Interviewer: Which surface of the target does this binder cover?

Designer: One helix of a bacterial TfoX C-terminal domain-containing protein, along with the loops at either end. The helix displays methionine, isoleucine and alanine side chains, flanked by arginines. The binder, a 79-residue minibinder, lays its first two helices against it.

Interviewer: The target sequence is: MSASTIQPFPEREREALLGIDNVGPAMVGFVEMLGIHGMSDLARADAAILRMRINAHLGEPRLNTMGEDALKAMIATARTYLNDQG

The starting design is: LSLREAYRRFALVIERLERSLDEDRRLKILRALAKVFDALEESPEEAEELFEDAKEEFGDEFDEAEDAFDAILEVLRSQ

The predicted pose of the binder on its target:
Amino acid sequence: MSASTIQPFPEREREALLGIDNVGPAMVGFVEMLGIHGMSDLARADAAILRMRINAHLGEPRLNTMGEDALKAMIATARTYLNDQG
Amino acid sequence: LSLREAYRRFALVIERLERSLDEDRRLKILRALAKVFDALEESPEEAEELFEDAKEEFGDEFDEAEDAFDAILEVLRSQ
């Protein structure tokens, strides 16, 4: 995370992510904090690496294995989203 | 030195590694670091063992992380 400016996901992409049962605004915000704000970048991510990066950035083990599962769901959703947009 | 600050030093190393490594080597190294981070939540001793194993396997990239990792261990052991 190099920027003091955090870019949000486009609204349609954000809406898709928030449709996931265990994903709320906080989880989306954590991903945006890393500079990931598009489904293309999210689809290429690794859930364990994202969890480490988020926890390291926050300075505490905020995300546990349940948080990692949420990240996996977000990544899977991103892949489906891109495929559906064709 | 707080635990939060020690973790942030480690985060800066992670960001540097992400920008400086080719994609294949980056994934391998970052996954090894993720295992170390997971172990820190349970056992600093296990985390230290995993870090030493990764340092033996990957070398220079983990040397860059060593000072930051040692800082985390120092804080955890002083508590």
């Amino acid at each position: 995370m190099s920027a003091s400016t955090i870019q949000p996901f486009p609204e349609r992409e954000r809406e898709a992510l928030l449709g996931i049962d265990n994903v709320g605004p906080a989880m989306v915000g954590f991903v945006e904090m890393l500079g990931i704000h598009g489904m293309s970048d999210l689809a290429r991510a690794d859930a364990a690496i994202l969890r480490m990066r988020i926890n390291a950035h926050l300075g505490e083990p905020r995300l546990n294995t349940m948080g990692e599962d949420a990240l996996k769901a977000m990544i899977a959703t991103a892949r489906t989203y891109l495929n559906d947009q064709g | 030195l707080s635990l939060r600050e020690a973790y942030r030093r480690f985060a800066l190393v992670i960001e540097r590694l992400e920008r400086s490594l080719d994609e294949d080597r980056r994934l391998k190294i970052l996954r090894a670091l993720a295992k170390v981070f997971d172990a820190l939540e349970e056992s600093p001793e296990e985390a230290e063992e995993l870090f030493e194993d990764a340092k033996e396997e990957f070398g220079d990239e983990f040397d860059e992380a060593e000072d930051a990792f040692d800082a985390i261990l120092e804080v955890l052991r002083s508590q």

How do they meet?

Designer: Binder I14, L30, L33, A34 and F37 surround target M52, while binder Y7, A11 and F37 cover target A56. At the rim, binder E18 pairs with target R53, binder R31 with target D46, and binder D38 and E41 with target R51. All structures and effects on binding here are computed predictions, not measurements.

Interviewer: Is the Y7R variant worth synthesizing if my goal is tighter binding?

Designer: No, it is predicted to bind far worse. Binder Y7, on helix 1, rests against target A56 and G59, and with arginine there the binder can't be placed reliably. The starting design seems to depend on that ring's packing.

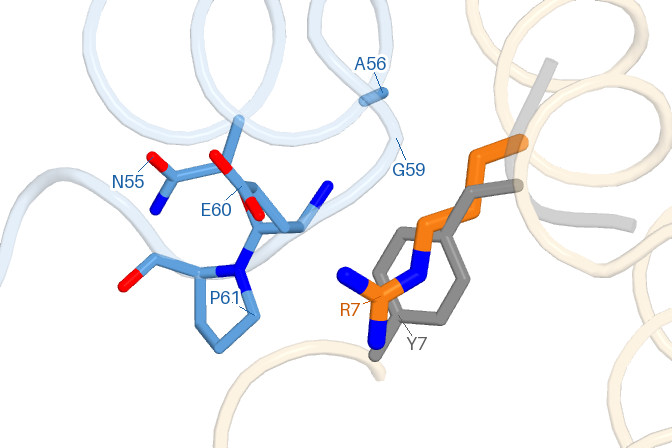
Y7R, with the old side chain gray, the new one orange, and target N55, A56, G59, E60 and P61 blue. The close-ups each come from a single predicted structure, whose polar contacts are dashed; the text counts only contacts that most of the models share.

Interviewer: Is binding to the target diminished in the L33V variant?

Designer: Yes, predicted binding is diminished. Binder L33 reaches from helix 2 to target M52, and the valine design has no dependable bound arrangement. The shorter branch may leave the methionine less well enclosed.

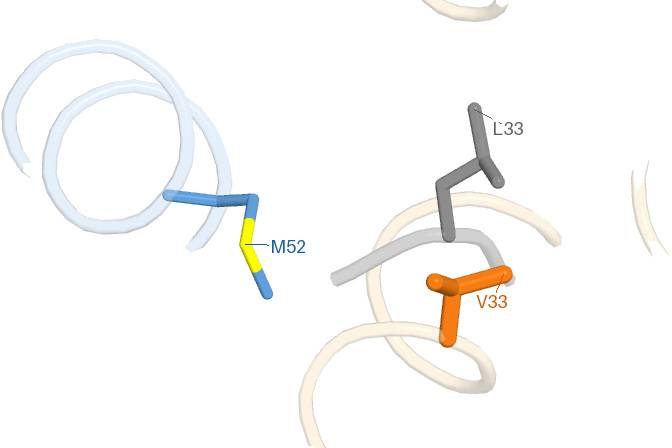
L33V beside target M52.

Interviewer: What happens to binding if we go with Y7F/L33S/E41A?

Designer: It is expected to get much weaker. The edits remove the hydroxyl of binder Y7, put a small polar residue beside target M52, and delete an acid paired with target R51. No trustworthy complex emerges, and the blame can't be divided.

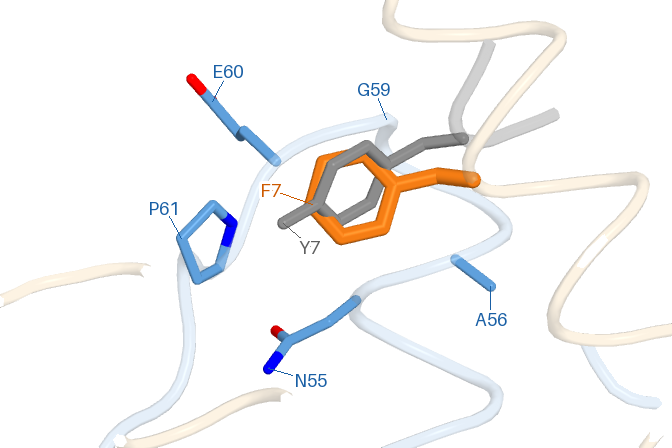
Y7F near target A56, G59 and E60.

Interviewer: Does E15D/E57K make this a weaker binder of the target?

Designer: No, a stronger one by prediction, and it becomes the best design so far. Binder E15 has no lasting contact, whereas D15 forms a salt bridge with target R53 and a hydrogen bond to target H57. Binder A11 also settles against that histidine. Binder position 57, on helix 3, stays off the target. The shorter acid plausibly positions its charge better, though neither edit appears alone.

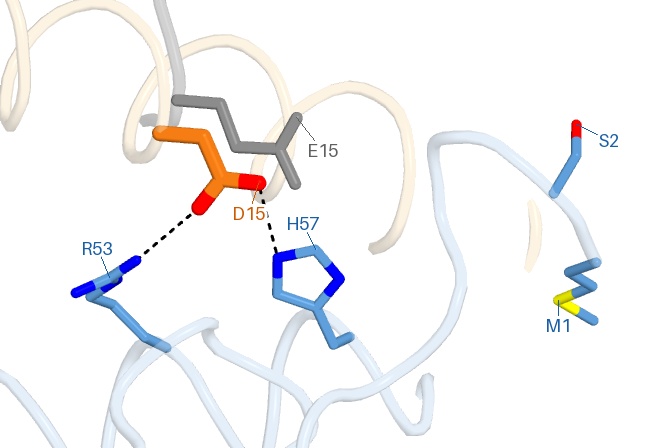
E15D with target R53 and H57.

Interviewer: Explain what adding I14V does to binding.

Designer: It enhances modelled binding and is carried forward. Valine on helix 1 touches target M52 and R53, as isoleucine does, and binder F10 now reaches that methionine too. Trimming one carbon may let the helix sit more snugly.

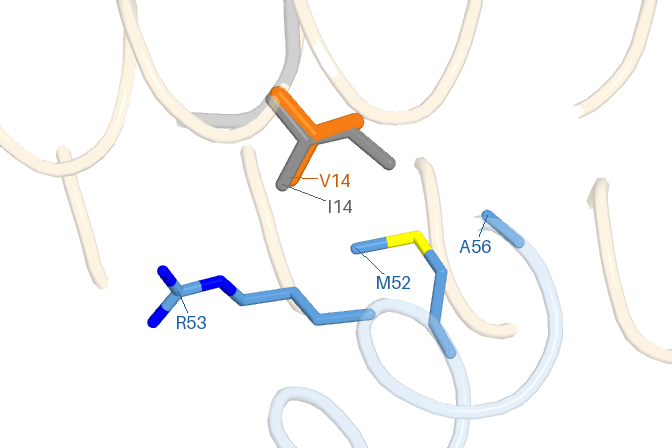
I14V facing target M52, R53 and A56.

Interviewer: Is D53G worth making for tighter binding?

Designer: Probably not; computed binding looks unchanged, so the edit isn't kept. Binder position 53 lies on helix 3, where neither aspartate nor glycine engages the target.

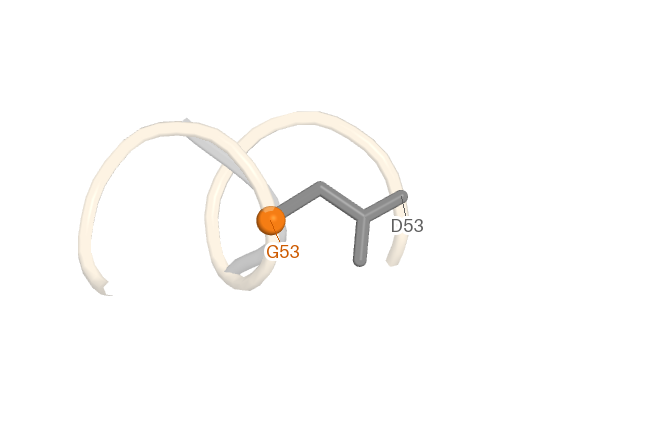
D53G on the binder, with no target residue near enough to draw.

Interviewer: Is binding diminished with R26E?

Designer: Yes, the prediction falls sharply. Binder position 26, on helix 2, has no persistent target contact with either side chain, but binder E18 stops resting against target R53. Reversing the charge might disturb that glutamate, though the contacts hardly explain so large a loss.

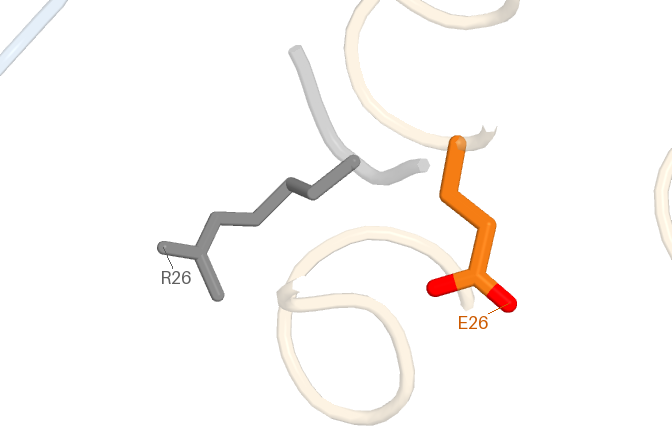
R26E on the binder, with no target residue near enough to draw.

Interviewer: What happens if we go with R8I/E18W/L33H?

Designer: Predicted binding gets weaker. Binder W18 lies against target I49 and R53 but can't replace glutamate's salt bridge to that arginine. Binder H33 still meets target M52, with a more polar side chain, and binder I8 only grazes target A56 and H57, as R8 does. Binder R26 also comes close to the like-charged target R44. The lost pairing, added polarity or repulsion could each contribute.

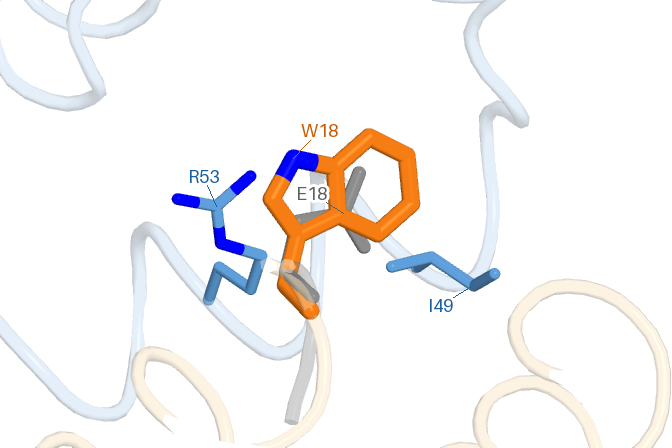
E18W beside target I49 and R53.

Interviewer: Does Y7R/E45D/D53G make it a weaker binder?

Designer: No, it is predicted to be stronger, and all three edits enter the best design so far. Binder R7 gives up tyrosine's contact with target A56, stays against target G59 and E60, and hydrogen bonds to the backbone of that glycine. Binder R8 gains a hydrogen bond to the backbone of target H57, while binder D15 loses its packing on that residue. Binder D45 and G53, on helix 3, make no steady contact.

Interviewer: How does that square with Y7R in the starting design?

Designer: The surroundings differ. Binder D15 and V14 may now hold helix 1 so that the long arginine can reach a backbone carbonyl in the target loop. That is an inference, and the accompanying edits may matter too, although D53G alone changes little.

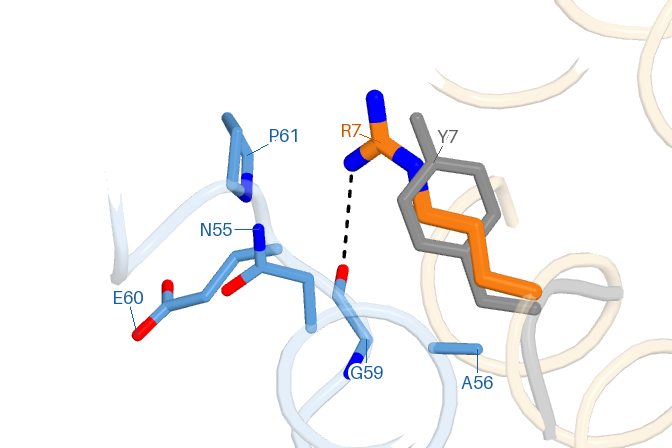
Y7R near target A56, G59 and E60.

Interviewer: Explain what L12E/I29V/E41Q does to binding.

Designer: It leaves predicted binding about the same, and the edits aren't kept. Binder position 12 loses a glancing touch on target H57, position 29 stays out of contact, and Q41 only brushes target P61, where E41 sits against it. These look like peripheral contacts.

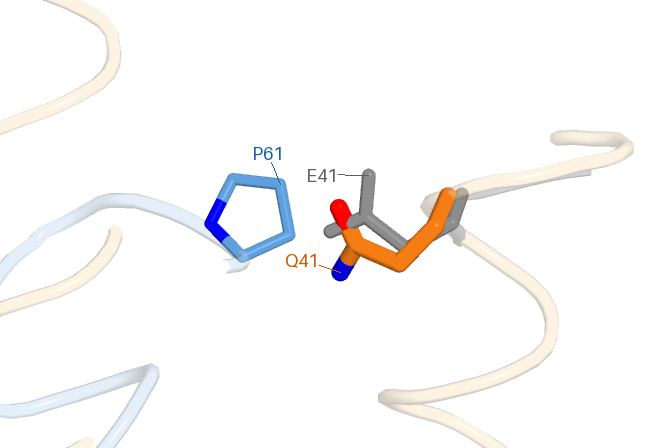
E41Q beside target P61.

Interviewer: Is E41Q/D63E/D67E worth synthesizing for tighter binding?

Designer: Probably not; modelled binding looks unchanged, so the best design so far stands. Binder Q41 leans on target P61 as E41 does, a contact that needs no charge. The other edits swap one acid for another on helix 4, off the interface.

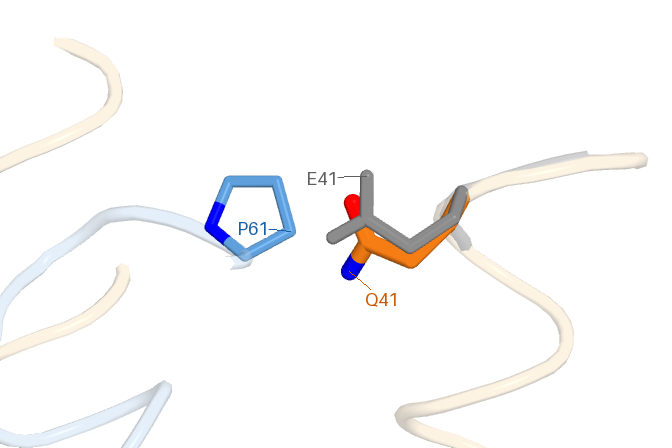
E41Q and target P61.

Interviewer: Is binding diminished in the R7S/L27K/F37K variant?

Designer: Yes, it is predicted to be greatly diminished. Serine lacks the reach of binder R7 toward target G59, and lysines replace binder L27, against target D46, and binder F37, over target M52, N55 and A56. A charge on that largely nonpolar patch is a likely cost, but the new contacts are too uncertain to single out an edit.

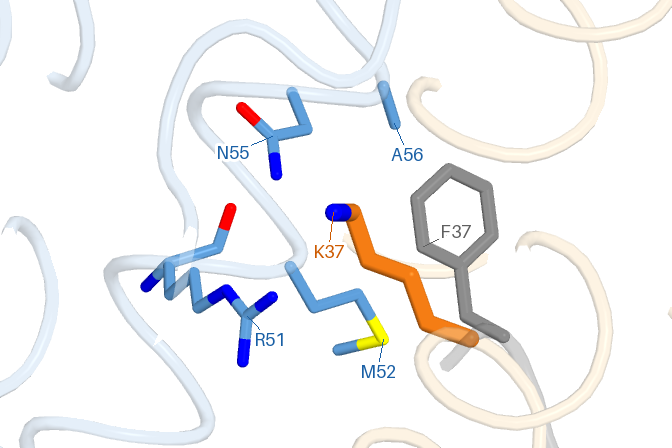
F37K, laid onto the earlier design's pose, with target R51, M52, N55 and A56.

Interviewer: What happens to binding with R7I/A34S/F37Q?

Designer: It gets far weaker in the prediction, with no reliable placement on the target. Isoleucine can't make the side-chain hydrogen bond of binder R7. Binder A34, against target A48 and M52, and binder F37 both turn polar. Together the edits probably erode both the hold on the loop and the nonpolar cover.

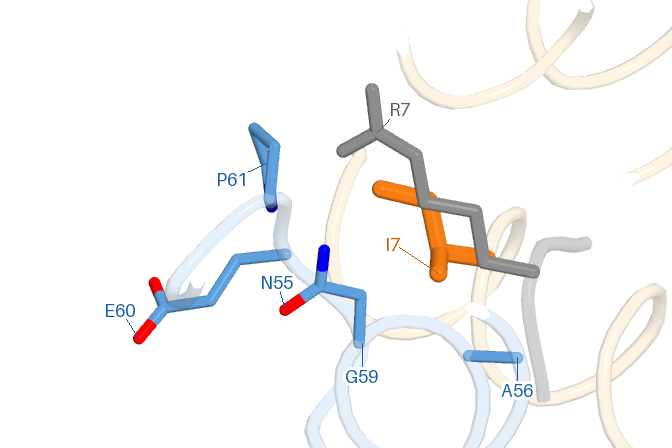
R7I near target A56, G59 and E60.

Interviewer: Does R8L/E18Y/L33V make this a weaker binder?

Designer: Yes, it is expected to be much weaker. The edits remove the groups that link binder R8 to the backbone of target H57 and binder E18 to target R53, and shorten a side chain on target M52. The resulting complex is uncertain. L33V alone hurts the starting design, so it may contribute here.

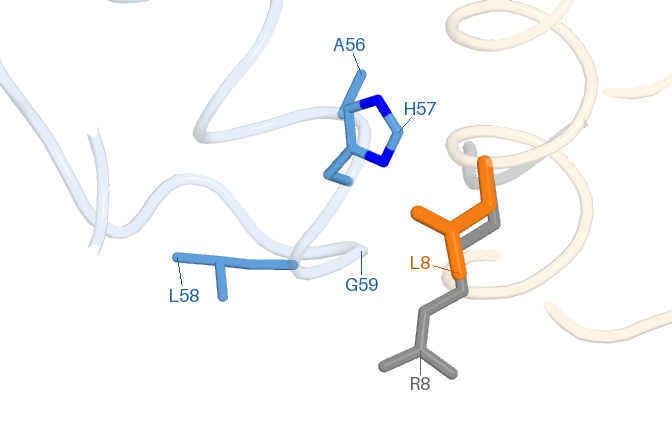
R8L, laid onto the earlier design's pose, with target A56, H57, L58 and G59.

Interviewer: Explain what R7M/A34E/E41Q does.

Designer: It leaves computed binding roughly unchanged and isn't carried forward. Binder M7 lies on target A56 and G59 without arginine's hydrogen bond. Binder E34 keeps alanine's contacts and adds target I49, while binder Q41 just skims target P61. Binder D15 regains packing on target H57, but binder R8 loses its bond there, and binder L27 and R31 stop packing against target D46. Gains and losses may cancel.

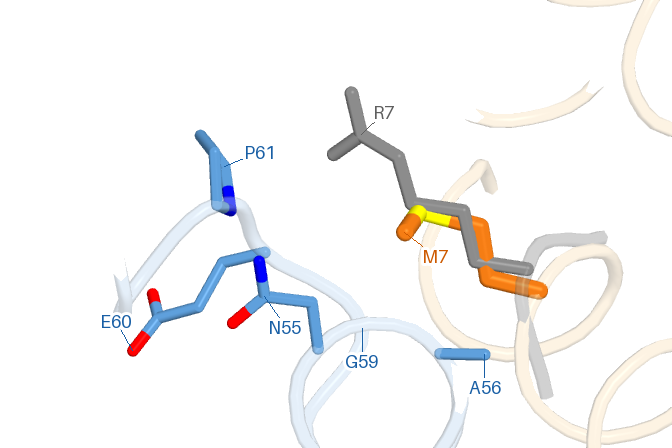
R7M near target A56, G59 and E60.

Interviewer: Would V14L/R16A/G53D be worth synthesizing?

Designer: No, it is predicted to bind worse. Binder L14 still touches target M52 and R53, and binder positions 16 and 53 stay out of contact. Binder L30 gains a contact with target M52, but binder F10 loses its own, binder F37 leaves target N55, and binder R7 loses its bond to target G59. The bulkier leucine may shift the helices, which would fit valine outdoing isoleucine, although it isn't isolated here.

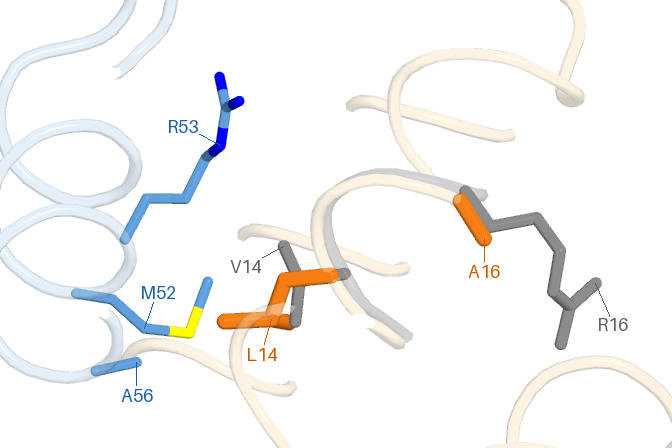
V14L and R16A with target M52, R53 and A56.

Interviewer: Is binding diminished with R7V/D38E?

Designer: Yes, modelled binding is diminished. Binder V7 touches target A56 in place of G59 and E60, binder R4 comes off target G59, and binder R8 loses its backbone bond. Binder E38 keeps aspartate's salt bridge to target R51, and binder E41 adds another. That apparently can't offset the looser hold on the loop.

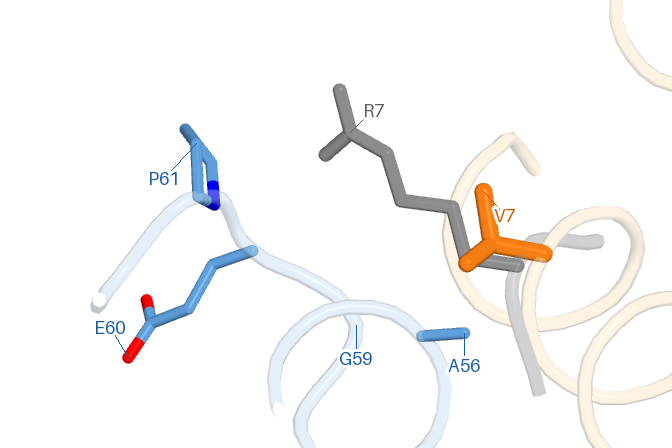
R7V near target A56, G59, E60 and P61.

Interviewer: Which design comes out best overall?

Designer: The one carrying Y7R/I14V/E15D/E45D/D53G/E57K. It is predicted to bind far better than the start, with a confidently modelled interface.

Its sequence is: LSLREARRRFALVVDRLERSLDEDRRLKILRALAKVFDALEESPDEAEELFEGAKEKFGDEFDEAEDAFDAILEVLRSQ

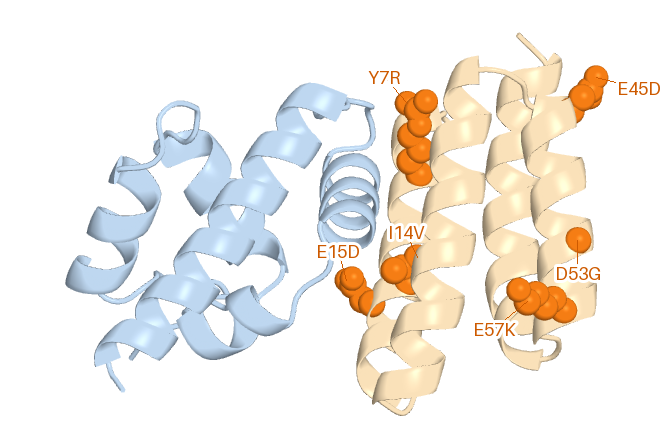
The final complex, with the target pale blue, the binder pale orange and side chains that differ from the start as orange spheres.

Interviewer: So what does this target want from a binder?

Designer: The predictions favor a nonpolar cradle around target M52 and A56, built from binder F10, A11, V14, L33, A34 and F37. Size matters in both directions: valine is preferred over isoleucine at binder position 14, but leucine over valine at 33. Position 34 accepts glutamate in one combination.

Around that center, they favor complementary charges: binder D15 and E18 for target R53, binder D38 for target R51, binder R31 for target D46, and binder R4 for target E60. Binder R4, R7 and R8 also hydrogen bond to the target backbone from H57 to G59. Arginine at binder position 7 is favored only alongside the other retained edits, and the similarly long methionine looks tolerable.

The things to avoid, judging mostly from combined edits, are polar residues at binder positions 33 and 37, short or beta-branched ones at 7, and aromatics in place of the acid at 18. The predictions also favor keeping binder R26, where a charge reversal is costly even without a direct target contact.